Side-chain swaps in a minibinder for a JAB domain-containing protein

The target is a JAB domain-containing protein from Cystobacterineae: MTVMEGLLLRRARGAVVKVDSTALARMLEYRQEGENQDEAGGVLLGRHIVGCRDVVVDEVTCPMPGDLRMLTAFHRDRERHQQVIDERWRDSQGTCLYLGEWHTHPEPYPMPSLVDVVDWCRRLRQDQFHGESLFFIIVGIREVCIWEGFRDSLELVQLRPVG

The starting minibinder has 91 residues: NNMEAGILIVISLDKEGNLKVQIYLPAAQPDKITKEDEDERKDTIKDIKAILKKFDKEAQIKILEELVEEYKPINKEIAKSLEELLAEVKK

Predicted starting complex, target first:
């Protein structure tokens, strides 16, 4: 997968989401290509566009001290990642917001496990976020896959590329 | 802090060379991810119960059996609680 152009995907209820090349490149640095590489992850940050429902994921957090990383599991230290959310919100004058979470899988074409689905549903039910949905990214060896989850229904929809 | 957020305007060119202007929505307060002081085991079981309500009994059993196996290497206490829940559903 080339990182130069990022990803552009259709949202489940219309509009698009773009994962820009910088955010994509940072997540790809953690791809689990070798044996015994631990799972990595973080939060997705970015912006809602005025006048439409388009969203840009242009920043991510990455593994931090206090995160628990295992071959098949990643637990982030919520306080440290929250500090980044607060700082980026402040430094962007309120335009940089929490958009969801990402993590890596060791398979080429990732699908969420049931544990992933449980965690994503918890995010949708318990996190305070702007908008109707969160995005969830799994970085596989050959493919990066994105799901959109909705607060109102807990529906999870895998997004497809535009075009 | 209730300081008013600013507006960010980004001006760029698309691949055809046309001018593109994007204006980003500000928020008055930052987003909050889940507090760490909640009982993770109880929260996980509660969330799983909420998911299971969408399925019939046969599907609930199959989902729980798979969840037990997925949680065993991750968290044995959660796996044990799921085994107990599985037993209750089978009644």
């Amino acid at each position: 997968m080339t990182v130069m152009e990022g990803l552009l995907l259709r949202r489940a209820r219309g509009a698009v989401v773009k994962v820009d090349s910088t955010a994509l490149a940072r997540m790809l640095e953690y791809r689990q290509e070798g044996e015994n590489q631990d799972e990595a992850g973080g939060v997705l940050l970015g912006r809602h566009i005025v006048g439409c429902r388009d969203v840009v994921v242009d920043e991510v957090t990455c593994p931090m001290p206090g995160d628990l990383r295992m071959l098949t599991a990643f637990h982030r230290d919520r306080e440290r990642h929250q500090q980044v959310i607060d700082e980026r919100w402040r430094d962007s004058q309120g335009t940089c917001l929490y958009l969801g979470e990402w993590h890596t899988h060791p398979e080429p074409y990732p699908m969420p496990s049931l544990v992933d689905v449980v965690d994503w549903c918890r995010r949708l039910r318990q996190d305070q976020f702007h908008g109707e949905s969160l995005f969830f990214i799994i970085v596989g060896i050959r493919e990066v896959c994105i799901w959109e989850g909705f607060r109102d229904s807990l529906e999870l929809v895998q997004l497809r590329p535009v075009g | 802090n209730n300081m008013e957020a600013g507006i960010l305007i980004v001006i760029s060119l698309d691949k055809e060379g046309n001018l593109k202007v994007q204006i980003y929505l500000p928020a008055a307060q930052p987003d909050k991810i889940t507090k760490e002081d909640e009982d993770e085991r109880k929260d996980t079981i509660k969330d799983i119960k909420a998911i299971l309500k969408k399925f019939d009994k046969e599907a609930q059993i199959k989902i729980l059996e798979e969840l037990v196996e997925e949680y065993k290497p991750i968290n044995k206490e959660i796996a044990k609680s799921l085994e107990e829940l599985l037993a209750e559903v089978k009644k």

All structures and effects of sequence changes here are computed predictions, not measurements.

The first round swaps the binder's L to Q at position 25 and Y to F at position 71, which is predicted to destabilize the complex. In the parent, strand residue L25 pairs its backbone with target H48 and touches V50, while Y71 in the second helix rests on target V115. The variant has no reliable pose, and neither swap can be blamed alone.

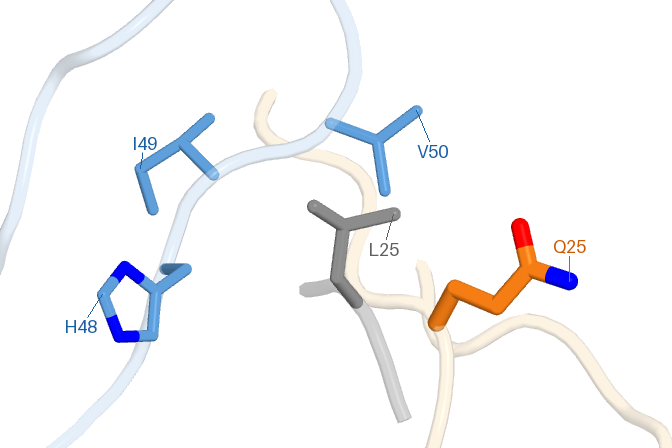
L to Q at position 25 near target H48, I49 and V50, with the old side chain gray, the new one orange and target residues blue. Each close-up shows one of several predicted models, with close polar atoms joined by dashes; the text follows the consensus of the predictions, so the two can differ.

Next come Y to N at position 24 and E to V at position 70, which greatly weaken the modelled interface. Y24 lies against target R47, I49 and T95, and E70 hydrogen-bonds to the target backbone at L114 and V115. The variant cannot be placed confidently, but losing either the ring or those bonds could hurt.

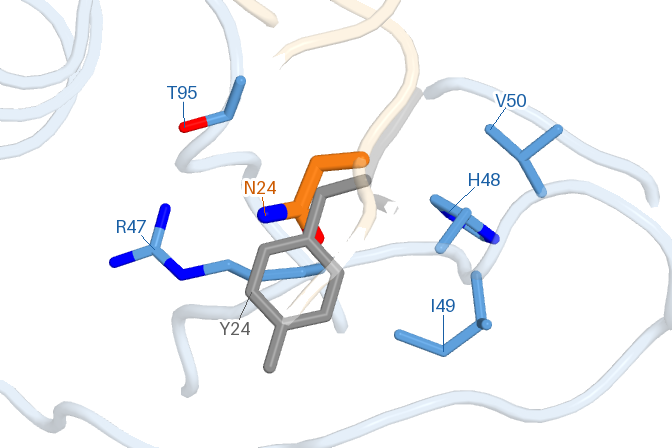
Y to N at position 24, near target R47, I49 and T95.

Swapping K to D at position 46 brings no real change in predicted binding. This first-helix lysine sits near the like-charged target R125, while aspartate makes no lasting contact. Any repulsion seems to cost little, and the parent stays.

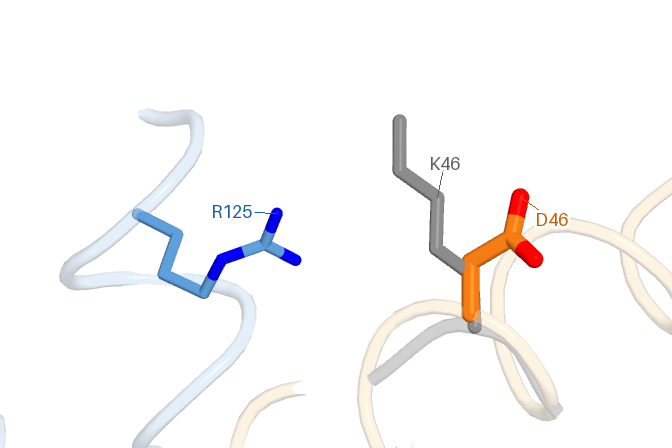
K to D at position 46, beside target R125.

Y to W at position 24, with E to N at position 38, is predicted to match the parent. Tryptophan keeps contact with target R47 and T95 but loses I49, suggesting that another aromatic ring can serve here. Loop position 38 has no steady partner either way.

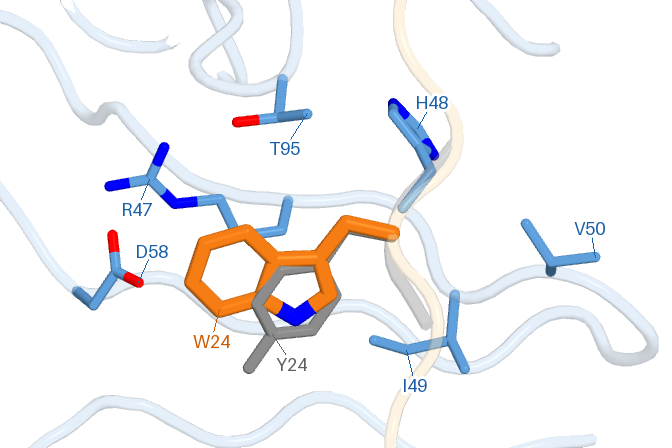
Y to W at position 24, near target R47, I49 and T95.

With D to M at position 31 and I to D at position 33, the binder is expected to hold more loosely. In the parent's loop, D31 hydrogen-bonds to target Y98 and H130, and I33 nestles among target residues including H81, I85 and Y98. Burying a charge there could be costly, though no dependable pose emerges and methionine may contribute.

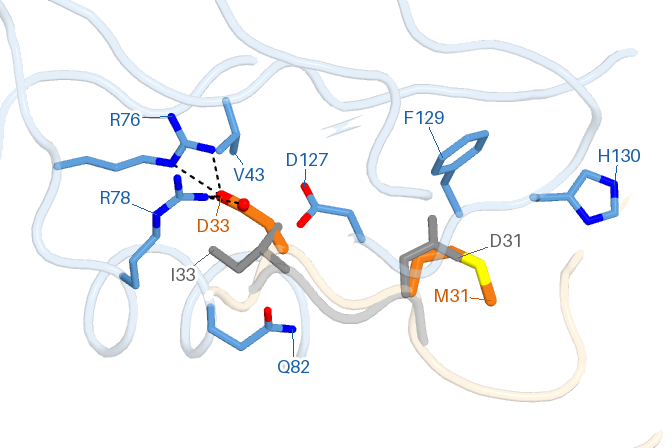
D to M at position 31 and I to D at position 33, near target R78, Q82, D127 and H130.

After swapping Q to T at position 29, the binder is predicted to bind about as strongly as the parent. Glutamine only grazes target W89 and H130. The threonine's backbone hydrogen-bonds to W89, but binder P30 loses touch with target D86, perhaps an even trade.

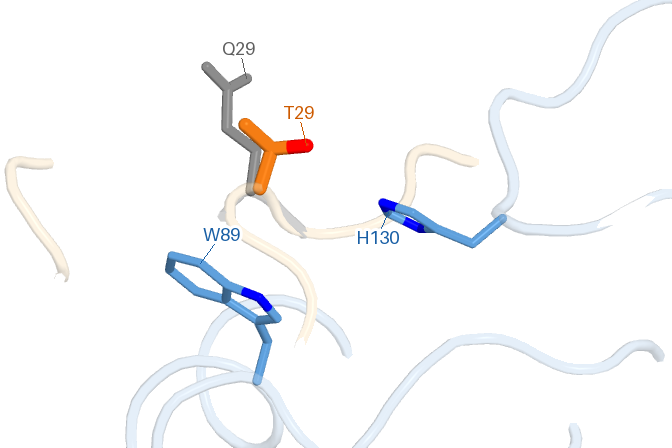
Q to T at position 29, near target W89 and H130.

Q to N at position 22 leaves the complex's predicted stability essentially unchanged. The shorter amide settles against target I49, which glutamine only brushes, but this extra contact along the strand brings no evident benefit.

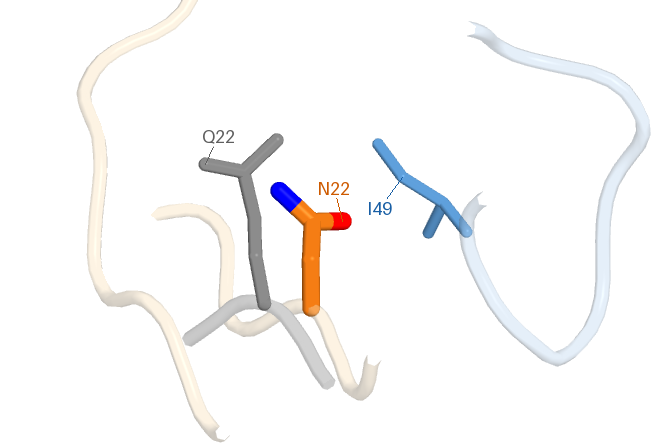
Q to N at position 22, beside target I49.

D to A at position 31 leaves the modelled interface about as strong. Alanine keeps the backbone hydrogen bond to target Q82 and still touches Y98, but gives up the bonds to Y98 and H130. Aspartate thus looks dispensable, which casts suspicion on position 33 in the earlier pair without clearing methionine.

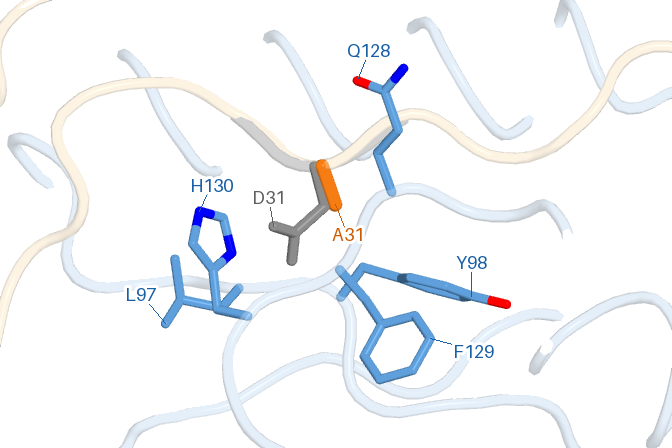
D to A at position 31, near target L97, Y98, F129 and H130.

The outcome of E to N at position 66 is a predicted loss of binding. In the second helix, glutamate leans on target L114. Asparagine may be too short to do so, but without a trustworthy pose that remains a guess.

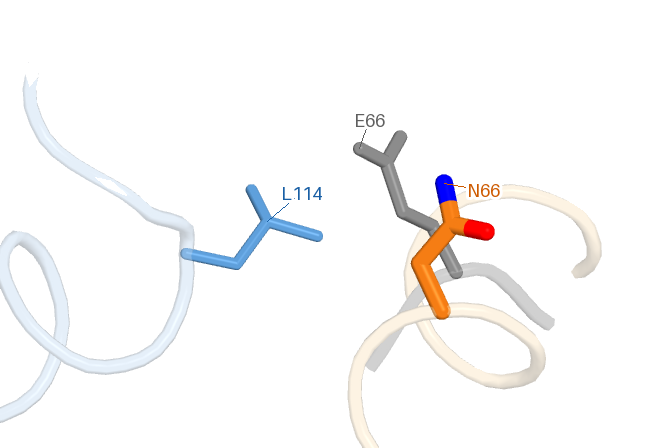
E to N at position 66, beside target L114.

G to P at position 6 comes out level with the parent in the predictions. Both residues skim target Q93 from the first strand. Elsewhere, binder I74 gains contact with target A73, while binder L25 loses its backbone bond to target H48. The starting design remains the parent.

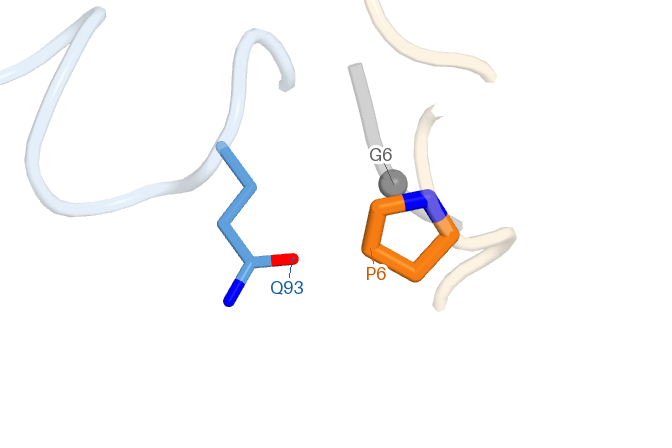
G to P at position 6, beside target Q93.

The sequence with I to T at position 48 is predicted to bind far more tightly and becomes the parent. Isoleucine in the first helix presses on target V118, whereas threonine hardly reaches it. Binder I51 now meets target V117, and binder L67 gains target V115 and V118. The smaller residue probably lets both helices settle onto this hydrophobic patch.

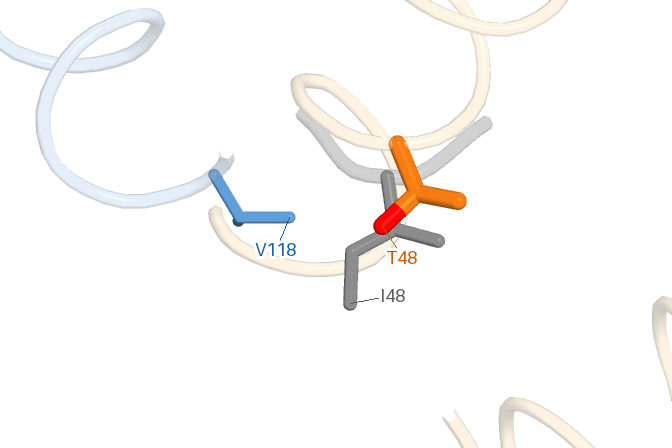
I to T at position 48, beside target V118.

With T to W at position 48, the binder is expected to bind far more weakly than its new parent. Threonine only just touches target V118, and the tryptophan variant finds no convincing pose. Crowding would fit all three residues tried here, since the larger the side chain, the worse the result.

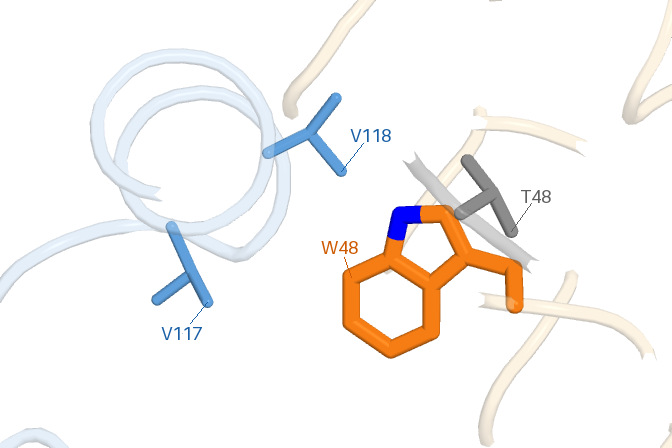
T to W at position 48, overlaid on the parent's pose near target V117 and V118.

L to F at position 25 destabilizes the modelled complex. Phenylalanine still touches target V50, but the backbone bond to target H48 disappears. The ring may disturb strand pairing, and a new bond from binder T34 to target R78 apparently fails to compensate.

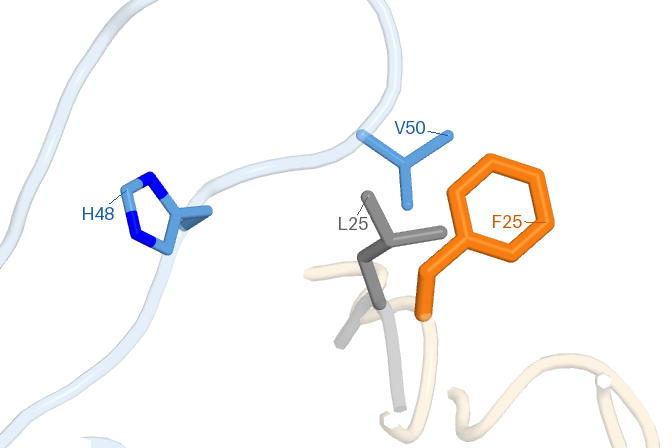
L to F at position 25, near target H48 and V50.

L to S at position 67 sharply weakens the predicted interface. Leucine covers target L114, V115 and V118 from the second helix. The variant's placement is uncertain, but small, polar serine would be a poor cover for that greasy surface.

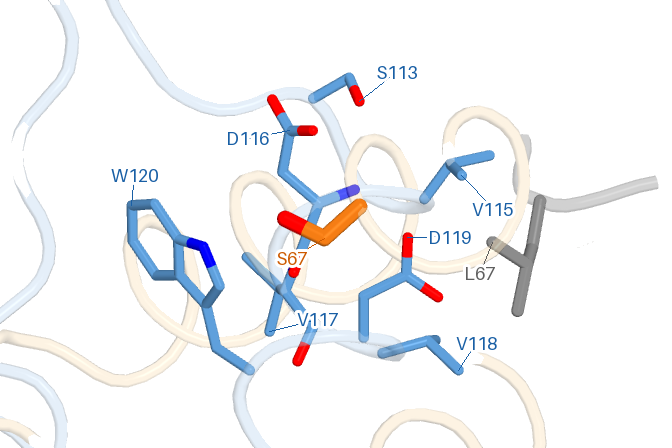
L to S at position 67, overlaid on the parent's pose near target V115 and V118.

I to A at position 23 and P to K at position 26 together give a predicted gain in binding, and both carry forward. Position 23 trades packing against target V50 for a backbone hydrogen bond with it, while lysine keeps proline's contact with target G94. Binder L25 also gains target H130. The strand may sit more comfortably, but the credit cannot be divided.

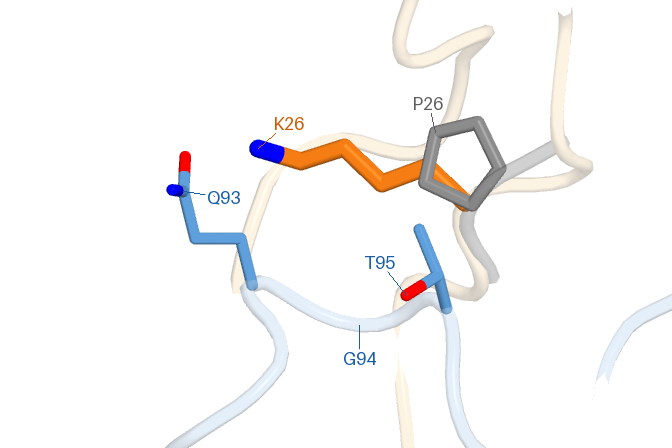
P to K at position 26, near target Q93, G94 and T95.

K to Q at position 35 is computed to match the parent and is not kept. Lysine lies at the fringe of target R78 and E79, while glutamine rests on R78 and hydrogen-bonds to the E79 backbone. The contacts do not explain why this brings no gain.

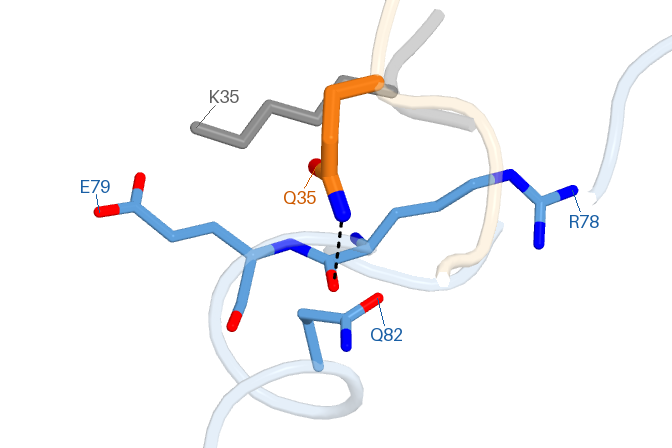
K to Q at position 35, near target R78, E79 and Q82.

The sequence with D to T at position 47 is predicted to bind more tightly and becomes the parent. Aspartate in the first helix forms salt bridges with target R122 and R125. Threonine loses these, stays against target C121 and R122, and both touches and hydrogen-bonds to R125. Close fit may matter more here than opposite charge, although contacts also shift at binder M3 and T34.

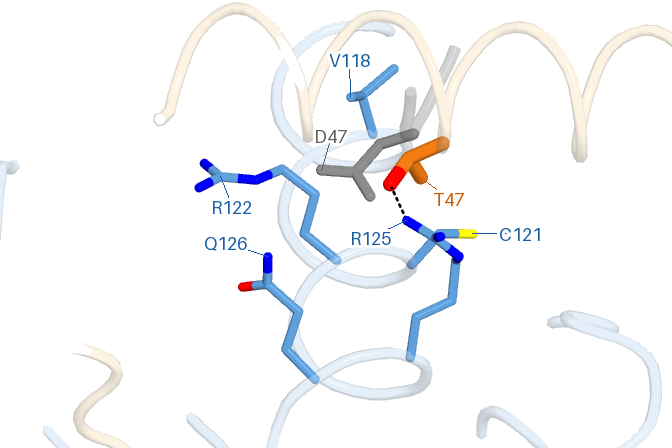
D to T at position 47, near target C121, R122 and R125.

The best design overall carries A23, K26, T47 and T48 and is predicted to bind far better than the start: NNMEAGILIVISLDKEGNLKVQAYLKAAQPDKITKEDEDERKDTIKTTKAILKKFDKEAQIKILEELVEEYKPINKEIAKSLEELLAEVKK

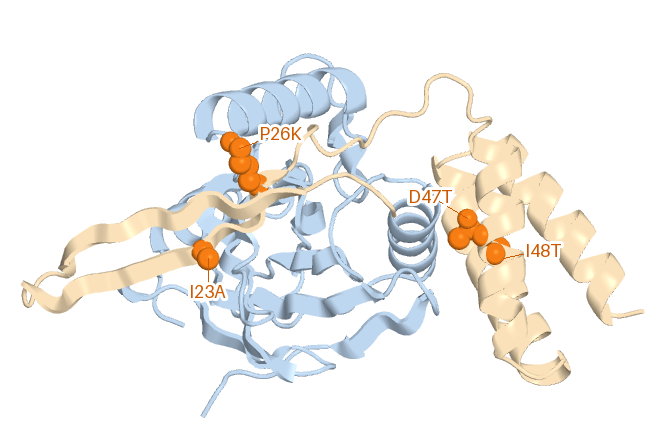
The final complex, with the target pale blue, the binder pale orange and side chains that differ from the start as orange spheres.

The predictions favor a binder that engages three parts of this target. The first is the hydrophobic patch around target L114, V115 and V118, covered by binder I51 and L67 and flanked by E66, E70 and Y71. Keep leucine at 67 and glutamate at 66, and use a small residue such as threonine at 48. Next door at 47, threonine is preferred to aspartate despite the target's arginines.

The second is the target's edge at H48 and V50, which pairs with the backbone of binder positions 23 and 25. Here the predictions favor leucine at 25, probably an aromatic ring at 24, and A23 together with K26.

The third is the pocket around target H81, I85 and Y98, where binder position 33 appears to need a hydrophobic side chain, while nearby positions 29, 31 and 35 tolerate some change. Across the interface, the predictions argue against extra bulk at 25 or 48, a small polar residue at 67, and assuming that an added contact means a better binder.